Side-chain substitutions in a minibinder against a helix-turn-helix transcriptional regulator

The target was a helix-turn-helix transcriptional regulator from Bacillota: MEYKITLRAARINANLNQSDVAAELGVSTESVANWERGKVPLKATTLVRLCQLYGVPIDNILLP

The starting design was a minibinder of 82 residues: MEETFSGLSERNREELYELFRRYVGAGGTSPELRQELADVIARAVRRAGVDPPPADLEEAVRELAEAFKRELAAGLVPEAYR

Predicted starting complex, target first:
Amino acid sequence: MEYKITLRAARINANLNQSDVAAELGVSTESVANWERGKVPLKATTLVRLCQLYGVPIDNILLP
Amino acid sequence: MEETFSGLSERNREELYELFRRYVGAGGTSPELRQELADVIARAVRRAGVDPPPADLEEAVRELAEAFKRELAAGLVPEAYR
């Protein structure tokens, strides 16, 4: 069974702040925080882009 | 590494490379291959807890096809799938 990590953990492991991710994806820092807290659903394209940025396969991501 | 597919699904990596190679090689004109790609991507994101509408899947297929073309041109796609 594959190990899973949260979006927040993956971001921290990539040495990125929420503002770094926001700048890369062209969104607000609040959007990144809301995704990590599960306040808004992720689009498939957004999840793909985050996984590419963090270097973590989708198979290893645990969403809130 | 900034490889598009390395961040998508290790479990489905070979299937995705094969399907994207065939889809892009046919000029993106096969509805059957497009649906197969959408199905594989849907399975991967649903395992992560995302339940995408069809339009989101279509957008994802388009974006990944463009990423595949860029990786192919840059010599980053494994030789087996070129």
């Amino acid at each position: 069974m594959e190990y899973k990590i949260t979006l927040r953990a993956a971001r921290i492991n990539a040495n990125l702040n929420q503002s770094d991710v926001a700048a890369e994806l062209g969104v607000s820092t609040e959007s990144v925080a809301n995704w990590e807290r599960g306040k808004v659903p992720l689009k498939a394209t957004t999840l793909v882009r985050l996984c590419q940025l963090y270097g973590v396969p989708i198979d290893n991501i645990l969403l809130p | 590494m900034e490889e598009t597919f390395s961040g998508l699904s290790e479990r489905n990596r070979e299937e995705l490379y094969e399907l994207f190679r065939r889809y892009v090689g046919a000029g993106g004109t096969s509805p059957e291959l497009r649906q197969e790609l959408a199905d594989v991507i849907a399975r991967a994101v649903r395992r992560a807890g995302v339940d995408p509408p069809p339009a989101d899947l279509e957008e994802a297929v388009r974006e990944l096809a463009e990423a595949f073309k860029r990786e192919l041109a840059a010599g980053l796609v494994p030789e087996a799938y070129r």

The site combined a nonpolar patch (target A44, L47, V48 and I58) with polar and charged neighbours. Binder L8 and V45 rested on the patch, while the backbones of binder T4 and G7 hydrogen-bonded to target Q52 and I58, respectively. Salt bridges joined binder R47 to target D59 and binder E59 to target K43, and binder E63 lay against target T45.

All structures and binding effects described here were computed, and none should be taken as an experimental result. Each design was compared with its parent, the best design up to that point.

D56L appeared highly detrimental to predicted binding. D56, in the binder's third helix, had only grazed target K43, yet with leucine the binder could not be docked with confidence. So slight a contact hardly explained the result, although a negative charge near the lysine may have mattered.

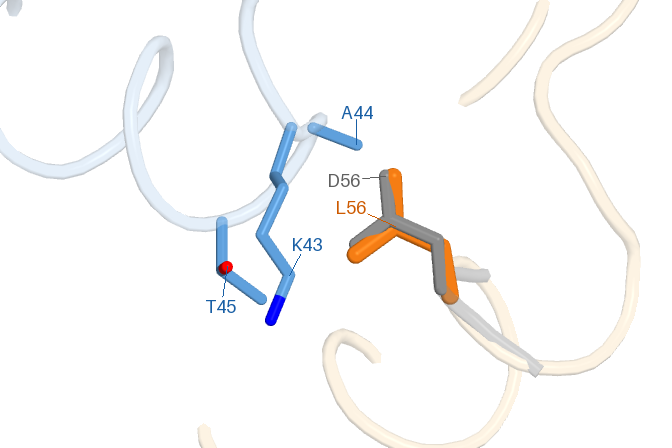
D56L laid onto the parent's pose, with the old side chain in gray, the new one in orange and target K43, A44 and T45 in blue. The close-ups each come from a single predicted structure, whose polar contacts are dashed; some don't hold up in repeat predictions, and the text doesn't count them.

With E59K, predicted binding went down. Binder E59, also in the third helix, had formed a salt bridge with target K43, and the variant had no reliable placement. Reversing the charge probably turned an attraction into a repulsion between two lysines.

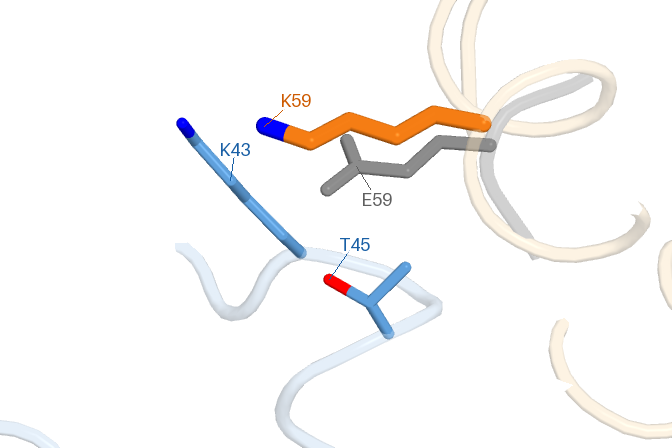
E59K beside target K43 and T45.

Were the binder to take on D56R, the expected result would be a large loss of binding. No dependable complex emerged. Arginine would bring a positive charge near target K43, but neutral leucine had also fared badly, which suggested that losing the small, acidic aspartate was the shared problem. The starting design remained the parent.

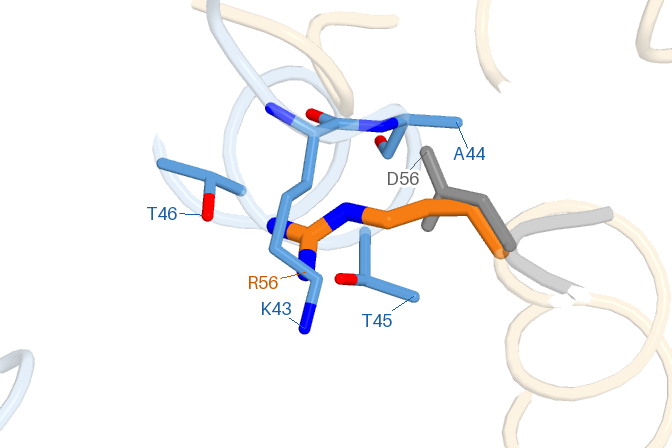
D56R laid onto the parent's pose, near target K43, A44, T45 and T46.

The interface with V50L and P52A together was predicted to be better than the parent's. Both lay in the binder loop between the second and third helices. V50 had only brushed target L42, L47 and L63, whereas the longer leucine packed against L42, A44 and L47; position 52 scarcely touched target A44 before or after. Binder A48 gained contact with target I61 and a backbone hydrogen bond to L63, binder E10 met target P57, and binder G7 lost its bond to target I58. Fuller nonpolar packing was a plausible cause, though neither substitution was tested alone. Both were carried forward.

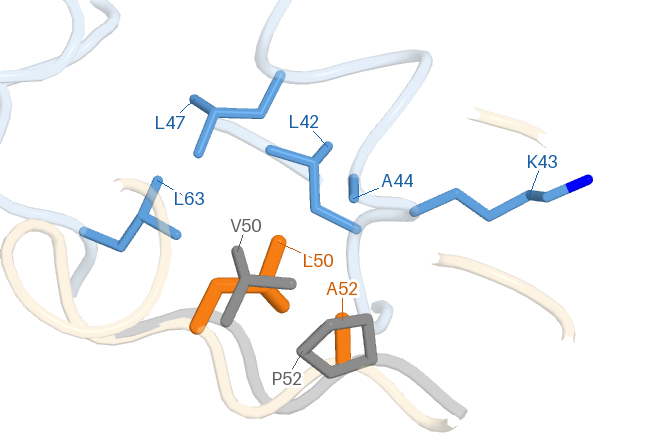
V50L and P52A with target L42, K43, A44, L47 and L63.

The L8W design was predicted to bind on a par with this new parent. In the binder's N-terminal loop, L8 had packed against target V48 and I58 and shared a backbone hydrogen bond with I58. Tryptophan covered the same pair, while the bond shifted to binder G7, and binder E10 and R11 lost contacts with target P57 and D59, respectively. The larger ring seemed to fit without net benefit and was not kept.

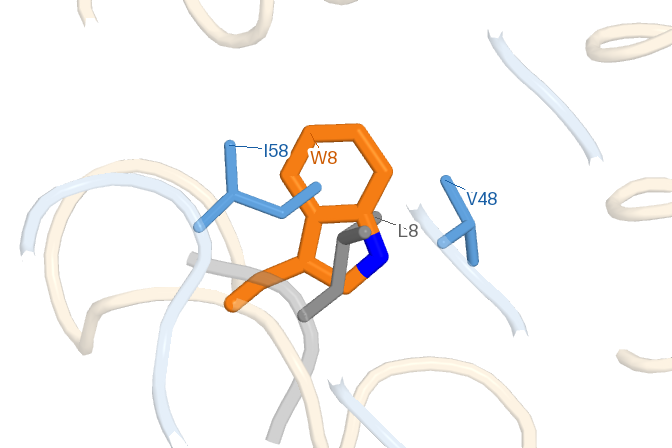
L8W beside target V48 and I58.

A48W appeared severely detrimental to modelled binding. A48, in the binder's second helix, had sat against target I61 while its backbone bonded to that of target L63. The tryptophan variant could not be placed reliably, perhaps because such close approach of the two main chains left no room for a bulky ring.

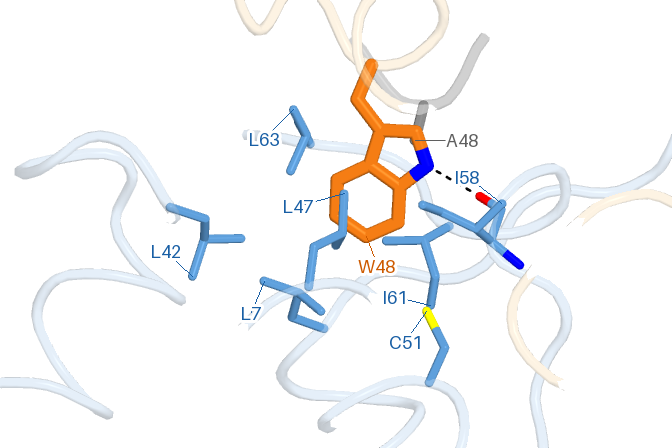
A48W among target L7, L42, L47, C51, I58, I61 and L63.

With V45T and E63S together, predicted binding fell sharply. Binder V45, in the second helix, had contacted target L47, and binder E63, in the third, had contacted target T45; the variant gave no trustworthy complex. Threonine put a hydroxyl at a nonpolar contact, and serine removed both reach and charge, so either or both could have been responsible.

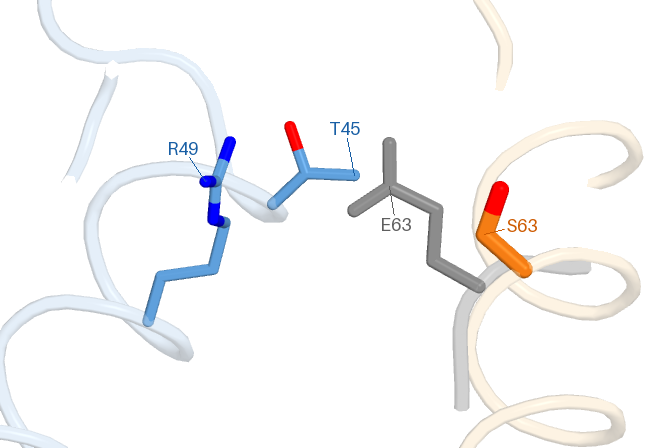
E63S laid onto the parent's pose, near target T45 and R49.

Had the binder taken on E63Q alone, the predicted result would have been a large loss of binding. The parent's glutamate lay against target T45, whereas the glutamine design found no convincing position. Because glutamine is similar in size but neutral, the charge was probably what counted, possibly through attraction to nearby target R49.

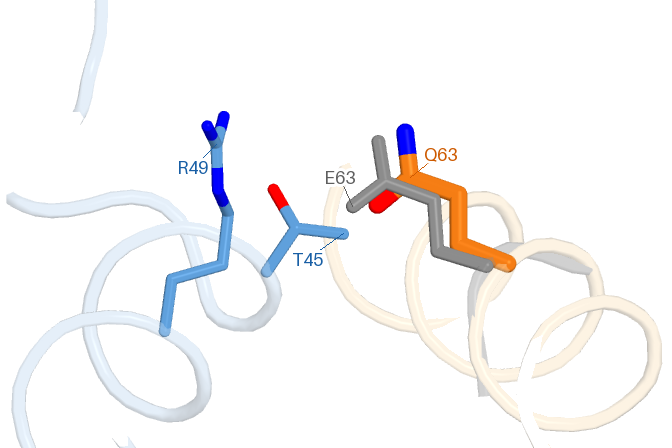
E63Q laid onto the parent's pose, with target T45 and R49.

The modelled interface for D56F was far worse than the parent's. In this parent, binder D56 packed against target K43 and A44 and hydrogen-bonded to the backbone of A44. A phenyl ring cannot make that bond, and no reliable complex was obtained. Together with the leucine and arginine results, this pointed to a need for a short, negatively charged hydrogen-bond acceptor.

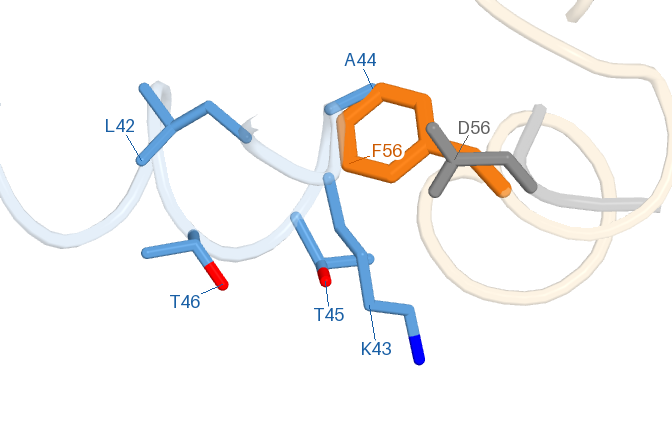
D56F laid onto the parent's pose, alongside target L42 to T46.

The L50W design was expected to bind much more loosely than its parent. Binder L50 had fitted against target L42, A44 and L47, but with tryptophan the binder's placement became uncertain. The broad, rigid indole was presumably too large for a space that suited leucine.

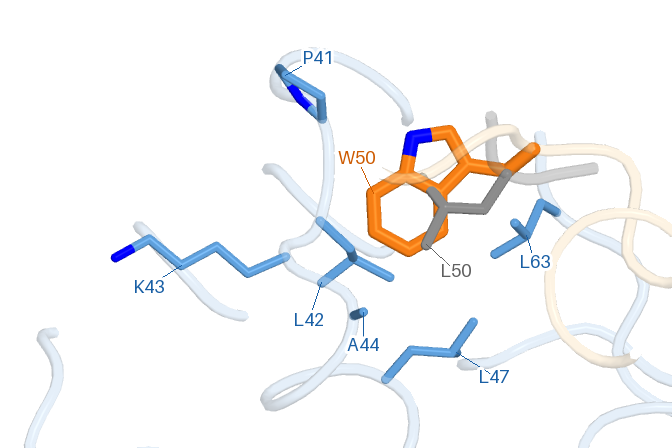
L50W with target P41, L42, K43, A44, L47 and L63.

R11E appeared inconsequential for predicted binding. R11, in the binder's first helix, had made a salt bridge with target E2 and a backbone hydrogen bond to target D59; glutamate made no lasting contact. Binder S9 and E10 also lost contacts with target D59 and P57, while binder G7 and V45 regained theirs with target I58. Either those gains compensated or the salt bridge had contributed little. The parent retained its arginine.

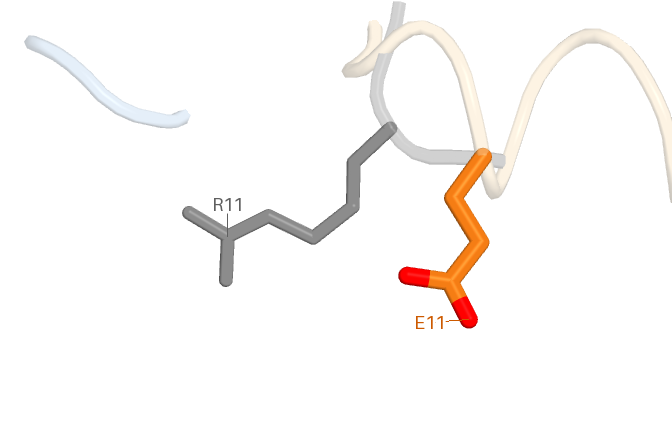
R11E, with the parent laid onto the new pose and no target residue close enough to be drawn.

With L8F, predicted binding went up. Phenylalanine packed against target V48 and I58, as leucine had, and the backbone bond to I58 passed to binder G7. Binder E10, R11 and L50 lost contacts with target P57, D59 and L42, respectively. Tryptophan had caused much the same rearrangement without benefit, so the contacts alone did not explain the gain; a single ring may simply have matched the patch better. This design became the parent.

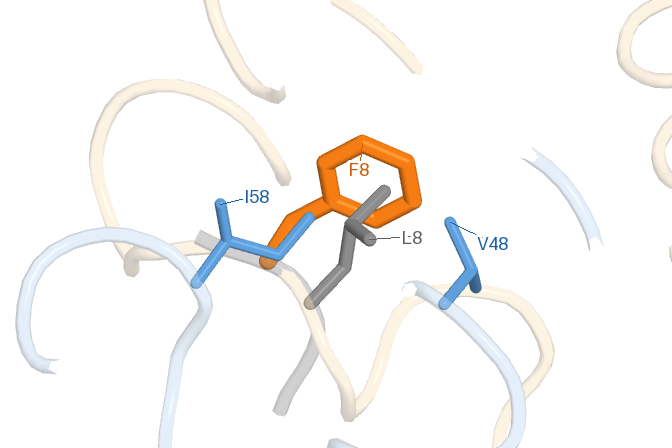
L8F beside target V48 and I58.

Were the binder to take on E3I, the computed result would be a large improvement in binding. E3, in the N-terminal loop, had barely reached target Q52, whereas isoleucine settled against target T45, V48 and R49. Binder M1 also gained backbone hydrogen bonds to target E24 and R49 and contact with Q52. The branched nonpolar side chain probably covered exposed surface on the target helix and helped anchor the binder's terminus. E3I was carried forward.

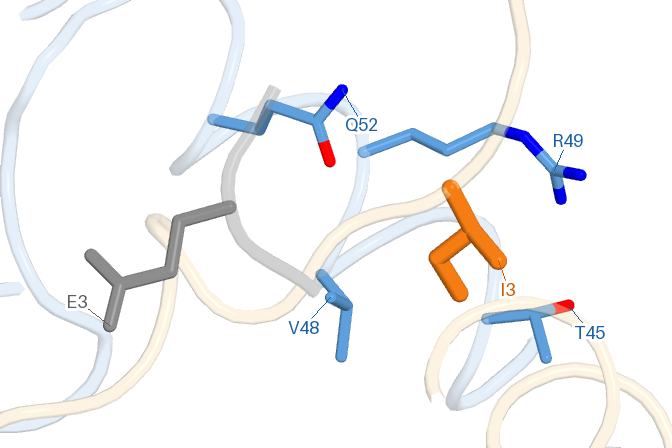
E3I, with the parent laid onto the new pose, near target T45, V48, R49 and Q52.

The predicted interface for M1N was about equal to the parent's. Binder M1 had packed against target R49, Q52 and L53, with backbone bonds to E24 and R49. Asparagine kept only the bond to R49, and binder D56 lost its contacts with target A44. The contacts left unexplained why these losses cost so little, and the substitution was not retained.

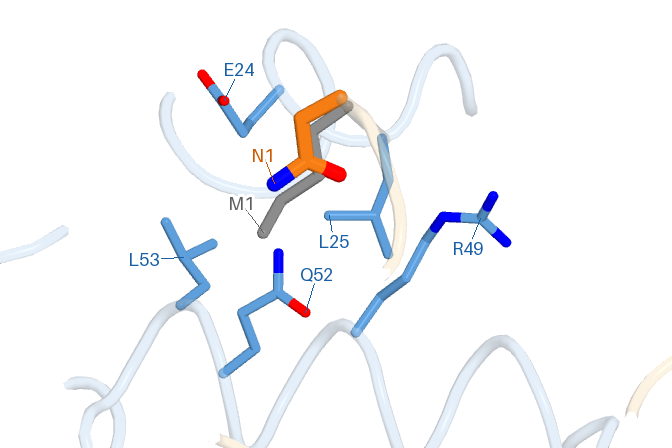
M1N with target E24, L25, R49, Q52 and L53.

The S6Q design was expected to bind about as tightly as its parent. Serine and glutamine at this binder loop position both only skimmed target Q52, although binder R47 gained packing against target D59. The longer polar side chain apparently found no useful partner, and serine stayed.

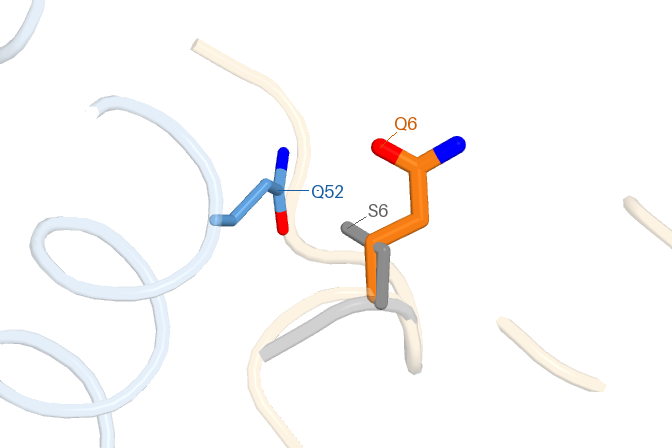
S6Q beside target Q52.

L50F appeared strongly detrimental to predicted binding. Binder L50 had contacted target A44 and L47, while phenylalanine touched L42, K43, L47 and L63. Binder N12, A48 and P54 gained contacts with target D59, L63 and A44, respectively, but binder M1 lost its bond to target E24 and binder E63 left target T45. As with tryptophan, the ring may have been too bulky, here shifting the binder so that more contacts made a poorer fit.

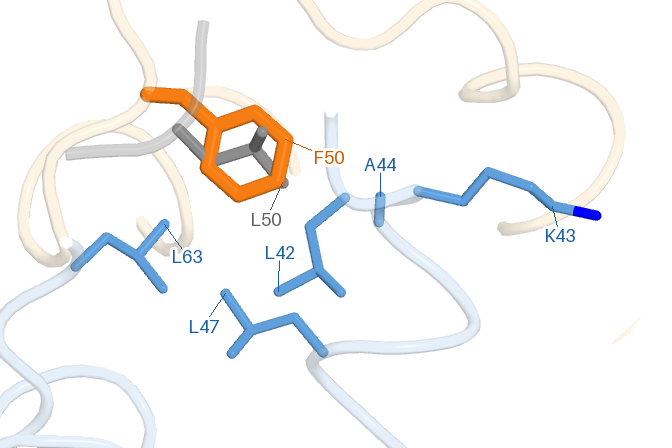
L50F among target L42, K43, A44, L47 and L63.

With S6H, predicted binding stayed about level. Histidine, like serine, made only glancing contact with target Q52, and binder R47 again gained packing against target D59. Position 6 thus seemed indifferent to the polar side chains tried, and the parent was kept.

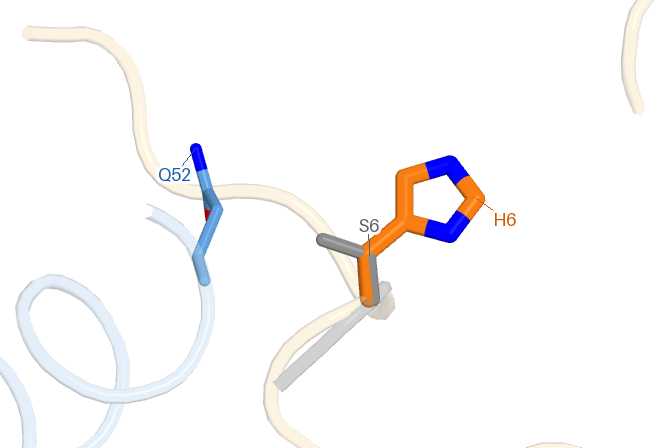
S6H beside target Q52.

The best design overall carried E3I, L8F, V50L and P52A. It had a confidently modelled interface and was predicted to bind far better than the starting design: MEITFSGFSERNREELYELFRRYVGAGGTSPELRQELADVIARAVRRAGLDAPPADLEEAVRELAEAFKRELAAGLVPEAYR

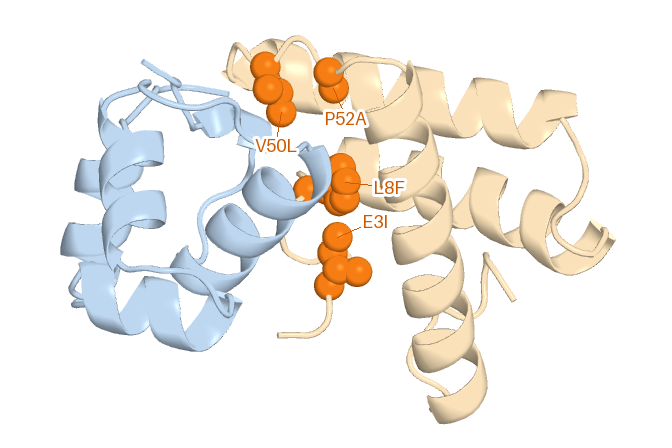
The final complex, with the target in pale blue, the binder in pale orange and the side chains that differ from the start as orange spheres.

Taken together, the predictions favored a binder that covered the target's nonpolar surface with side chains of well-matched size. These were isoleucine at binder position 3, against target T45, V48 and R49; phenylalanine at position 8, against target V48 and I58; and leucine at position 50, against target A44 and L47. Binder V45 added to this cover, and a small residue at position 48 appeared to suit the backbone pairing with target L63. Extra bulk was not rewarded: tryptophan offered nothing at position 8, and the aromatic residues tried at positions 48 and 50 were strongly disfavored.

The predictions also favored an acidic face on the binder's third helix, with D56 against target K43 and the backbone of A44, E59 paired with target K43, and E63 lying on target T45 and, in the final complex, paired with R49. Every design that neutralized or reversed one of these charges was predicted to bind worse. Binder T4, G7 and R47 supplied further polar contacts but were never varied, while positions 1, 6 and 11 tolerated the substitutions tried and seemed the safest places to accept change.